Side-chain replacements in a nanobody against a Chitinophaga DUF3253 protein

The target is a DUF3253 domain-containing protein from Chitinophaga, possibly represented here by just one domain.

Target sequence: MHQNSIISKQIISTVTQRGPDKSTCPSEIARMLFADNWRDYMQQVRDVAIDLQKKGLIIITQKGLPVDINDFKGPIRIKLQNKL

The binder is a nanobody, numbered sequentially rather than by an antibody scheme.

Starting sequence: QVQLVESGGGLVQAGGSLRLSCAASGFISNVWRMEWYRQAPGKEREGVALIWINGHGTRYADSVKGRFTISRDNAKNTVYLQMNSLKPEDTAVYYCNVNLLREDGEQERYWGQGTQVTVSA

The two are predicted to dock like this:
Amino acid sequence: MHQNSIISKQIISTVTQRGPDKSTCPSEIARMLFADNWRDYMQQVRDVAIDLQKKGLIIITQKGLPVDINDFKGPIRIKLQNKL
Amino acid sequence: QVQLVESGGGLVQAGGSLRLSCAASGFISNVWRMEWYRQAPGKEREGVALIWINGHGTRYADSVKGRFTISRDNAKNTVYLQMNSLKPEDTAVYYCNVNLLREDGEQERYWGQGTQVTVSA
């Protein structure tokens, strides 16, 4: 709960600061929060990003296209949802 | 709480223009974007345009791109929808909403009562 709250706030802060036309990624968020241990938190960051997508705040993409949040692998981008 | 008042609707001939206003009042915090929606009789409410309060731009439904412009004045809690080249299919009740973003990523939308736009052939 505490770490998920910190991760959520960092993703929200980063995507809102950058706006809907720019993105971030799990490794960037993890490095901001966990320094040398960032690799250990990659899946936790992805899980929080999935939660934020379910709330309608962000969209997870690969190569510019939305992923299936139940079945994706490899590098992703995280950006603000801009659909009406 | 939050109160939204839409105005500027009316009857206009096809090809004409209208400018809608949406004023938000009351105690509001964490507003991060405002949106216009519309609902024609017997249809579902659909999104028309949005504007990011933090200055990150606007988005439009494909059906209105190039004809409608959403904008915000310096008051920050008032938004406009300039509607040009209106078509009969734009006839609807137009609603604005404010979207509040919580720290946990939850969003809350507050809606106005709407303003009628009628475009005659």

The site spans the target's helical residues from Ser8 to Gln17, loop residues Gly19 and Pro20, a patch around Lys55 and Leu57, and the tail from Leu80 to Leu84. All structures and outcomes here are computed predictions, unverified by measurement. Each trial modifies the best design so far and is compared with it.

Trial 1. W52G + L101F changes the binder's CDR2 Trp52, which rests against target Pro20, Leu80 and Asn82, and CDR3 Leu101, which meets target Leu57. Predicted binding is greatly weakened, and no reliable pose emerges. Glycine removes a broad nonpolar surface and phenylalanine may crowd its neighbors, so either could be responsible.

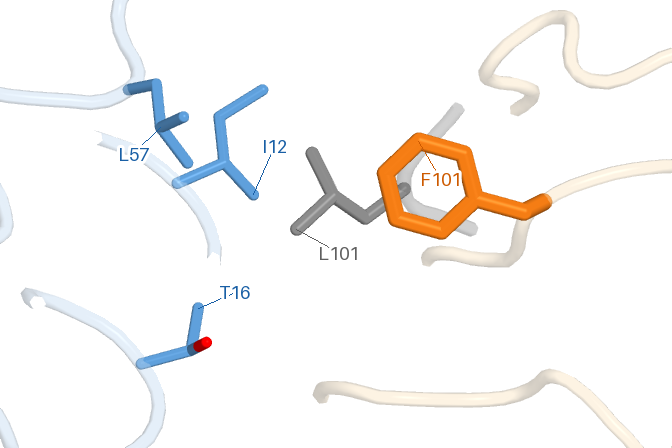
L101F near target Ile12, Thr16 and Leu57, with the variant laid onto the earlier pose; the old side chain is gray, the new one orange and target residues blue. Throughout, dashed lines are the polar contacts of just the one model drawn; the discussion ignores those that don't recur across predictions.

Trial 2. G47K + D104N alters framework Gly47, which grazes target Leu84, and CDR3 Asp104, whose backbone hydrogen-bonds to target Lys55. The modelled hold on the target loosens. Lys47 reaches Leu84 and the backbone bond survives, but binder His56 loses contact with target Gly19 and Pro20. Adding positive charge and removing negative charge may be unhelpful at this lysine-bearing site.

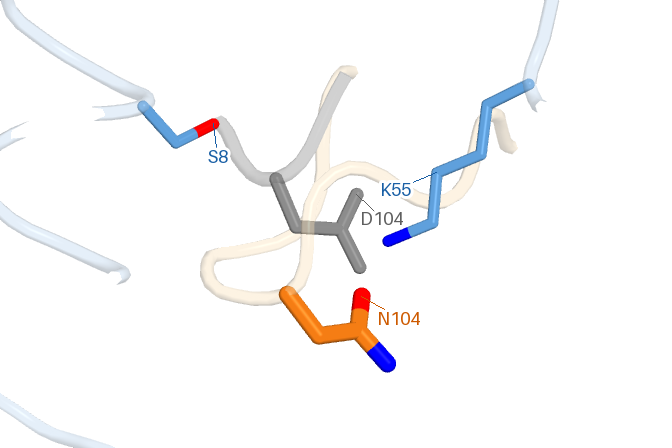
D104N with target Ser8 and Lys55.

Trial 3. W52Y + Q107K replaces the tryptophan beside target Pro20 and Leu80, and CDR3 Gln107, which hydrogen-bonds to the backbone of target Gly56. With this pair, binding would probably be severely compromised. The model finds no dependable pose. Tyrosine's smaller ring may cover the patch poorly, though the two effects cannot be separated.

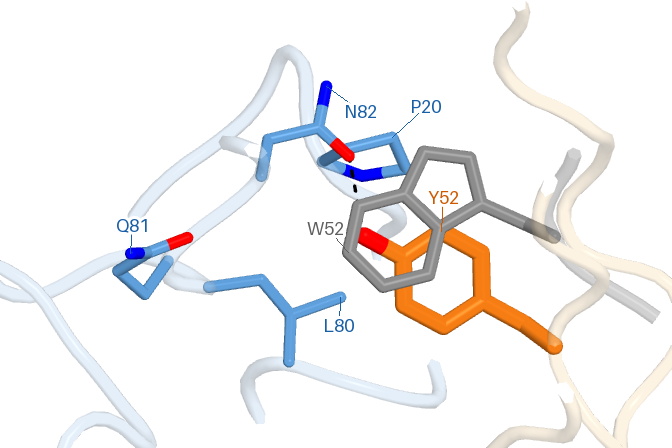
W52Y with target Pro20, Leu80, Gln81 and Asn82.

Trial 4. G47R + N54T + D104N revisits Gly47 and Asp104, and changes CDR2 Asn54, which hydrogen-bonds to the backbone of target Thr16. This form is predicted to grip much less tightly. Thr54 and Asn104 preserve the old bonds and Arg47 meets target Leu84, but binder His56 again loses target Gly19 and Pro20. A long side chain at 47 may shift the pose at CDR2's expense.

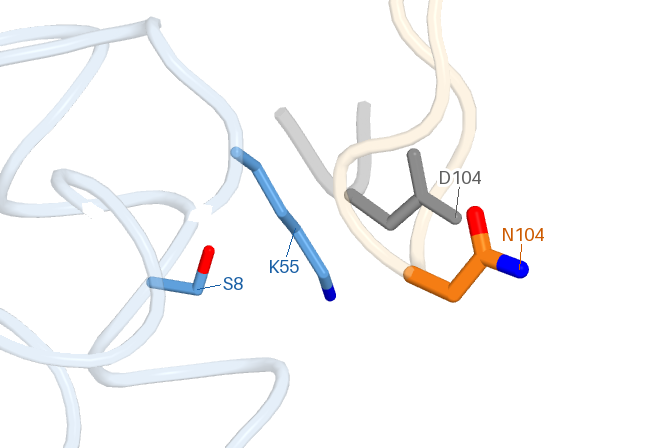
D104N beside target Ser8 and Lys55.

Trial 5. G105L + E106D + Q107K rewrites part of CDR3. Gly105 skims target Ile12, Leu52, Lys55 and Leu57, Glu106 leans against target Lys55, and Gln107 bonds to target Gly56. In their presence, predicted binding appears enhanced, and all three replacements are carried forward. Leu105 contacts target Ser8, Asp106 forms a salt bridge with Lys55, and Lys107 keeps the backbone bond while lying along Gly56 and Leu57. Added packing and charge pairing plausibly outweigh the bonds binder His56 loses, but no replacement earns sole credit.

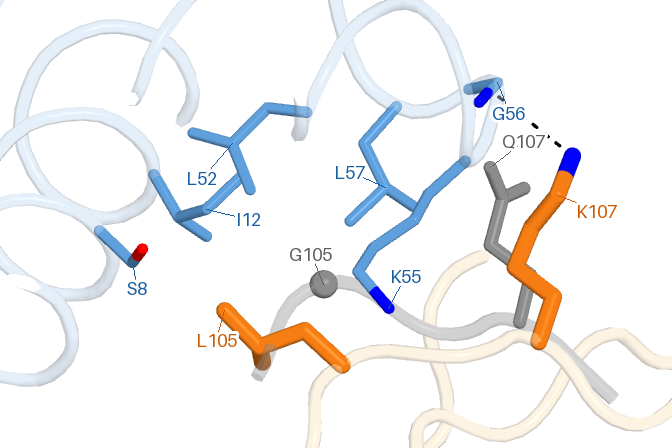
G105L and Q107K among target Ser8, Ile12, Leu52, Lys55, Gly56 and Leu57.

Trial 6. W52Y + D104S + R109N changes Trp52, Asp104, now only brushing target Lys55, and CDR3 Arg109, which has no lasting target contact. With these in place, computed binding falls. Ser104 makes the backbone bond to Lys55, and Tyr52 keeps target Pro20 and Leu80 but misses Asn82. Binder Trp32 also loses target Ile12, suggesting looser packing overall.

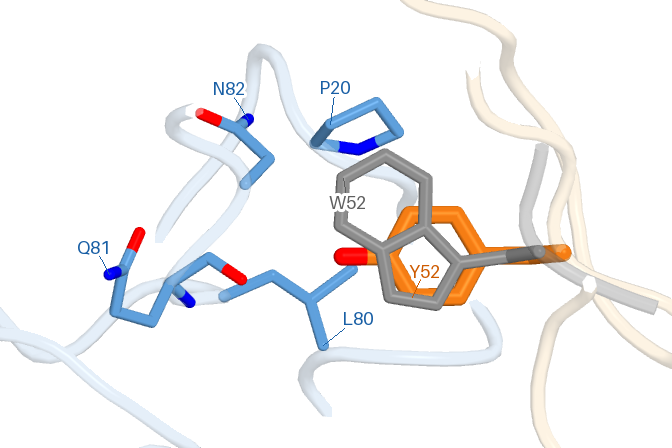
W52Y near target Pro20, Leu80, Gln81 and Asn82.

Trial 7. L50K + W52Y + L105G changes CDR2 Leu50, which lies against target Leu84, along with Trp52 and Leu105, the partner of target Ser8. Predicted binding is sharply weakened, with no credible pose. Placing a charge beside a leucine while shrinking two other side chains probably sacrifices too much nonpolar contact.

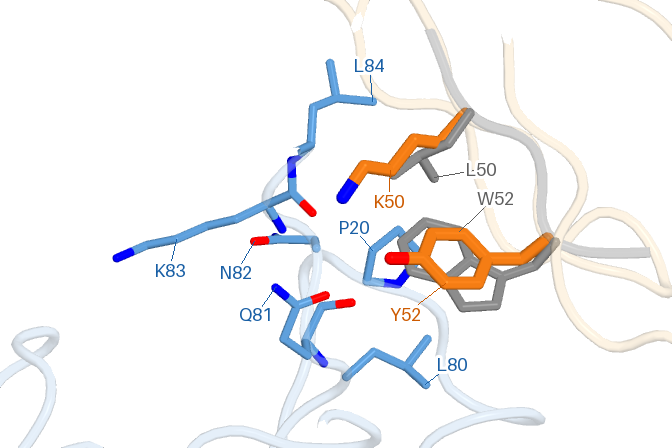
W52Y and L50K near target Pro20, Leu80, Asn82 and Leu84, with the variant laid onto the earlier pose.

Trial 8. G47R + L101R puts arginine at Gly47, on the fringe of target Leu84, and at Leu101, against target Leu57. The predicted hold loosens drastically, and the model cannot place the binder confidently. Both charges would face leucines, which offer no polar partner to repay the loss of water.

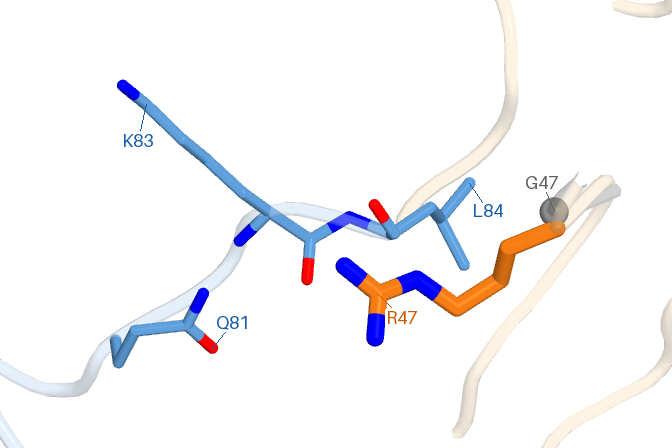
G47R near target Gln81, Lys83 and Leu84, with the variant laid onto the earlier pose.

Trial 9. L50V + L105I conservatively replaces the leucines touching target Leu84 and Ser8, respectively. If these replacements were made, binding would probably be compromised. Val50 still reaches Leu84, but Ile105 leaves Ser8 and only grazes target Lys55 and Leu57. Binder Asp106 loses its salt bridge and Lys107 its backbone bond, so branching close to the backbone at 105 may distort the loop.

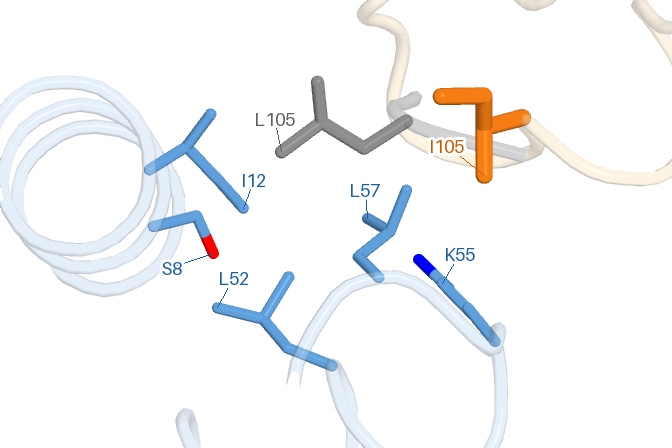
L105I among target Ser8, Ile12, Leu52, Lys55 and Leu57.

Trial 10. W52Y + N54S changes Trp52, at the Pro20 and Leu80 patch of the target, and Asn54, now marginally touching target Thr16. This form is expected to grip far less tightly. Ser54 stays marginal, while Tyr52 trades contact with target Asn82 for a hydrogen bond to the backbone of target Gln81. Binder Trp32 loses target Ile12 and Lys107 loses target Gly56, which the new bond apparently cannot offset.

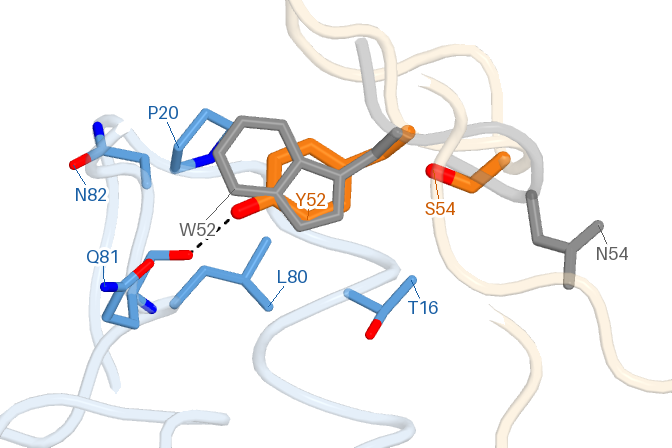
W52Y and N54S with target Thr16, Pro20, Leu80, Gln81 and Asn82.

Trial 11. G47I + L101R + L105Q alters binder positions facing target Leu84, Leu57 and Ser8, respectively. In their presence, modelled binding appears greatly diminished, and no trustworthy pose is found. Two CDR3 leucines become polar, probably weakening the nonpolar face, although added bulk at 47 could also matter.

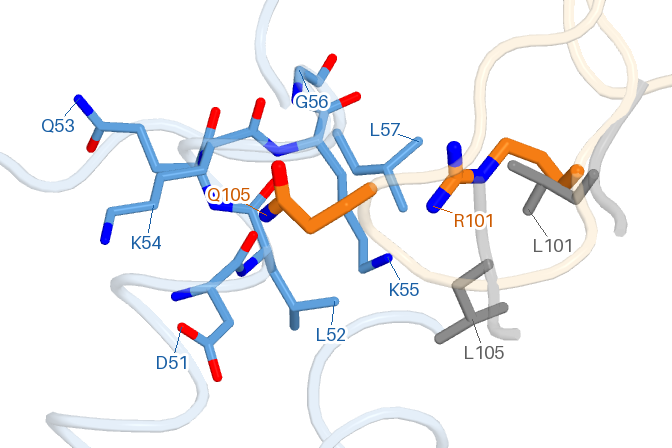
L105Q and L101R near target Leu52, Lys55, Gly56 and Leu57, with the variant laid onto the earlier pose.

Trial 12. I53P + R109N replaces CDR2 Ile53 and CDR3 Arg109, neither in steady contact with the target. With both in place, predicted binding rises, and the pair is carried forward. The new residues also stay off the target. However, binder Trp52 gains a hydrogen bond to target Asn82, and His56 recovers target Gly19 and its bond to the Thr16 backbone, while Lys107 lets go of target Gly56. Proline may hold CDR2 in a useful shape, but its contribution is not isolated.

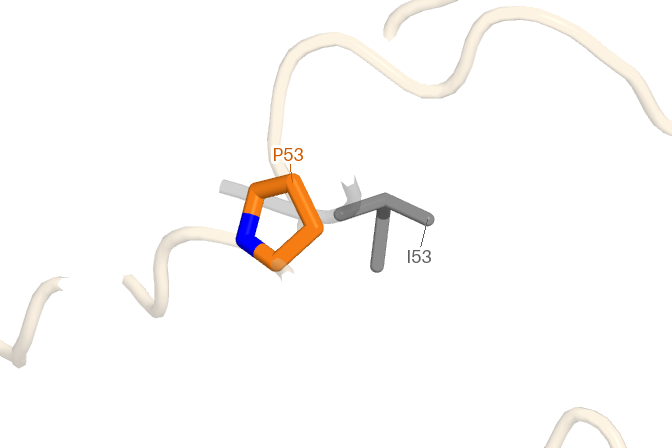
I53P, with no target residue close enough to be drawn.

Trial 13. G47W + V48Y changes two framework residues that only skim target Leu84. Predicted binding is greatly weakened, without a convincing pose. Two large rings may obstruct the target's tail or disturb the nanobody's own packing.

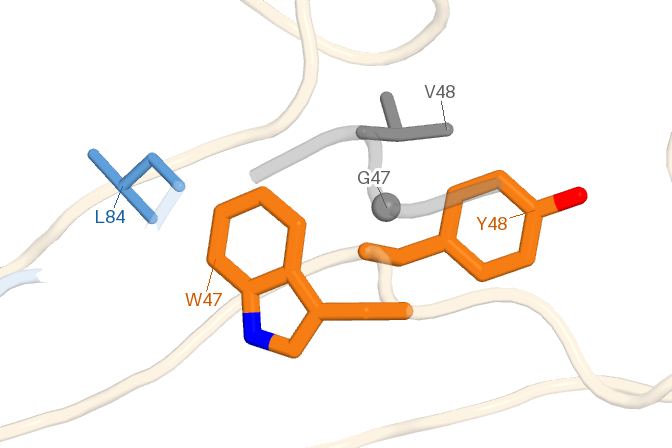
G47W and V48Y beside target Leu84.

Trial 14. A49I + D106E changes framework Ala49, at the edge of target Leu84, and Asp106, salt-bridged to target Lys55. The computed hold is essentially unchanged, and neither replacement is retained. Ile49 remains peripheral, while Glu106 keeps the salt bridge and also lies against the lysine. Either acidic side chain seems adequate in this setting.

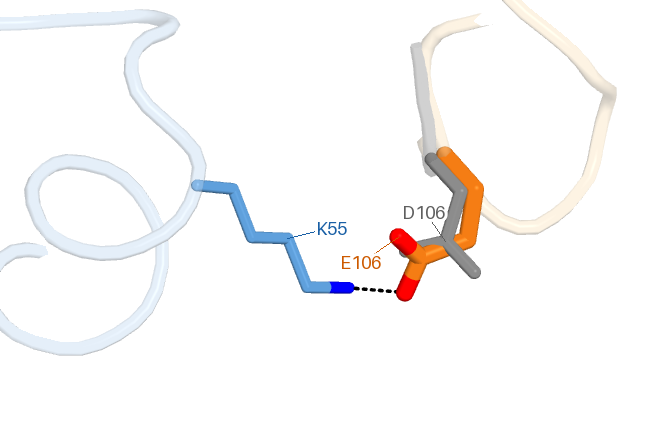
D106E with target Lys55.

Trial 15. W52Y + R102T + D104S replaces Trp52, now hydrogen-bonded to target Asn82, CDR3 Arg102, which has no steady contact, and Asp104, whose backbone bonds to target Lys55. With these replacements, binding would probably be badly compromised. Thr102 stays clear and Ser104 keeps the backbone bond. Tyr52 bonds to the backbone of target Gln81 instead of to Asn82, and binder His56 loses target Pro20. These modest shifts do not fully explain so large a drop.

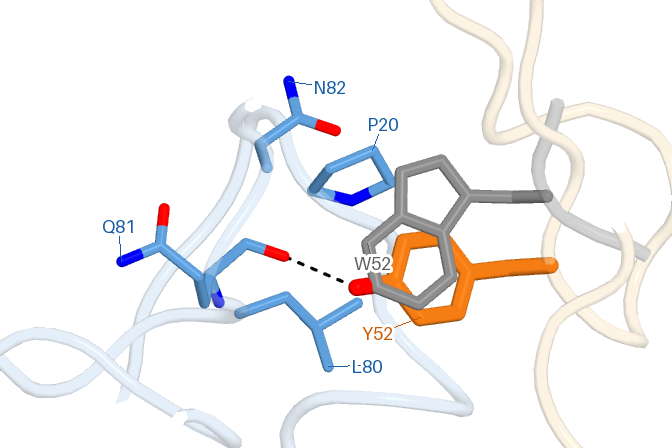
W52Y beside target Pro20, Leu80, Gln81 and Asn82.

Trial 16. L50W + W52L + D106E swaps the residues facing target Leu84 and the Pro20 patch, and lengthens the partner of target Lys55. This form is predicted to grip much less tightly. Trp50 spreads across target Pro20, Leu80, Asn82 and Leu84, Leu52 of the binder meets target Thr16 and Leu80, and the salt bridge persists. Yet binder Trp32, Arg33 and His56 each lose an interaction, suggesting that relocating the large ring unsettles the surrounding fit.

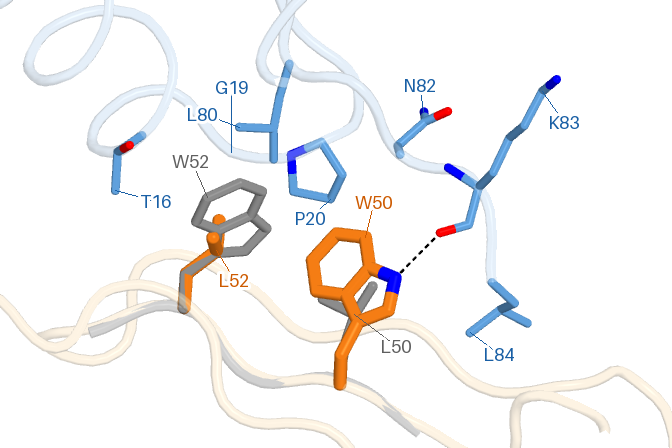
L50W and W52L near target Thr16, Pro20, Leu80, Asn82 and Leu84, with the old binder laid onto the new pose.

Trial 17. W52Y + E103P + K107Q changes Trp52, CDR3 Glu103, salt-bridged to target Lys9, and Lys107, resting against target Leu57. In their presence, predicted binding appears severely diminished, with no reliable pose. Proline removes the charge pair and constrains the loop, which may compound the loss of tryptophan.

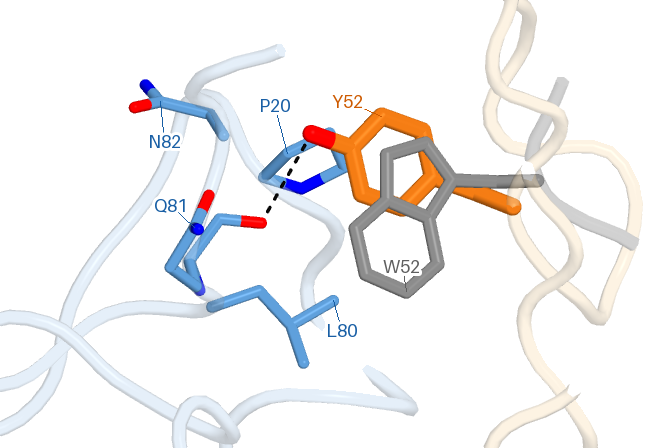
W52Y shown with target Pro20, Leu80, Gln81 and Asn82.

Trial 18. V48T + W52L changes Val48, which grazes target Leu84, and Trp52, which covers target Pro20 and Leu80 and bonds to Asn82. With both in place, modelled binding falls steeply. Thr48 remains peripheral. The new leucine touches Pro20 and Asn82 but cannot supply the side-chain hydrogen bond, and it leaves Leu80 to binder Pro53. Nonpolar character alone seems insufficient at 52, though Thr48 might also disturb the framework.

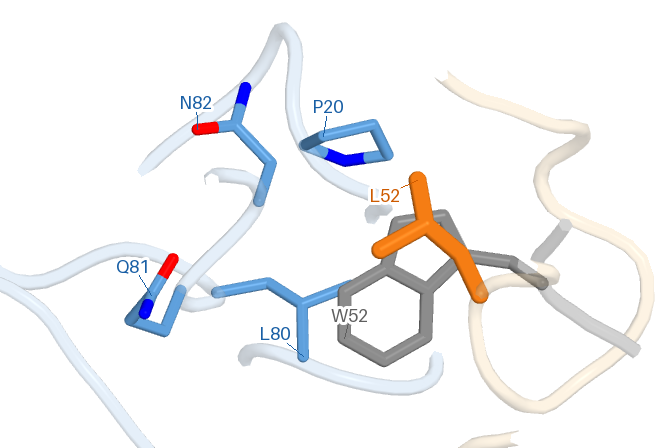
W52L with target Pro20, Leu80, Gln81 and Asn82.

Trial 19. L101F + E103R replaces the binder's partners for target Leu57 and Lys9. Predicted binding is greatly weakened, and the model settles on no dependable pose. Arginine would repel the lysine that glutamate attracts, and phenylalanine may fit poorly beside Leu57.

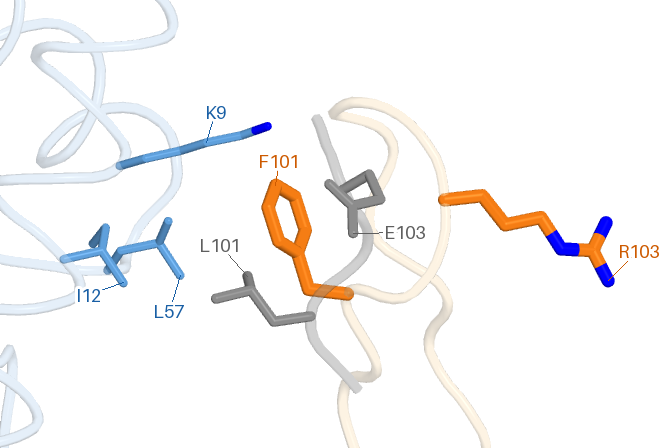
L101F and E103R near target Lys9, Ile12 and Leu57, with the variant laid onto the earlier pose.

The best design overall comes from trial 12 and carries I53P + G105L + E106D + Q107K + R109N. It is predicted to bind far better than the starting design, with moderate confidence in the modelled interface.

Final sequence: QVQLVESGGGLVQAGGSLRLSCAASGFISNVWRMEWYRQAPGKEREGVALIWPNGHGTRYADSVKGRFTISRDNAKNTVYLQMNSLKPEDTAVYYCNVNLLREDLDKENYWGQGTQVTVSA

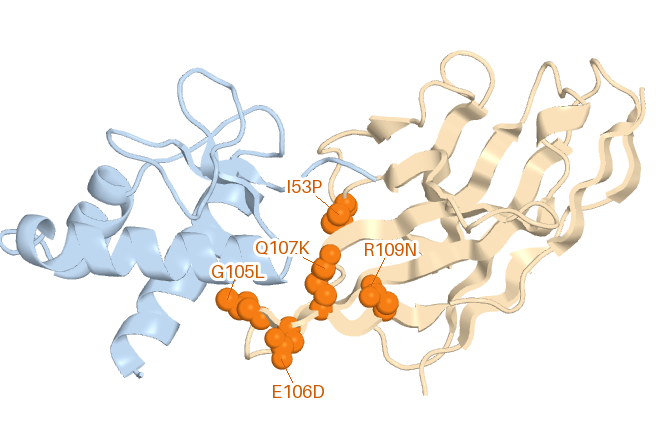
The whole final complex, with the target pale blue, the binder pale orange and side chains that differ from the start as orange spheres.

The predictions favor a nonpolar center on the binder: Trp32 against target Ile12, Leu57 and Leu80, Leu101 against target Leu57, and Leu50 against target Leu84. At 52 they favor tryptophan, which covers target Pro20 and Leu80 while hydrogen-bonding to Asn82. Binder His56 and Arg33 add bonds to the target backbone, and proline at 53 accompanies the favored CDR2 arrangement.

In CDR3, they favor acidic side chains for the target's lysines: glutamate at 103 for Lys9, and aspartate or glutamate at 106 for Lys55. Leucine at 105 lies along target Ser8 and Lys9, and lysine at 107 along target Leu57, while position 104 contributes through its backbone.

The predictions argue against smaller residues at 52, phenylalanine or arginine at 101, losing the acid at 103, and bulky or positively charged residues in place of Gly47. Every such replacement comes with others, so these cautions rest on recurring patterns rather than isolated effects.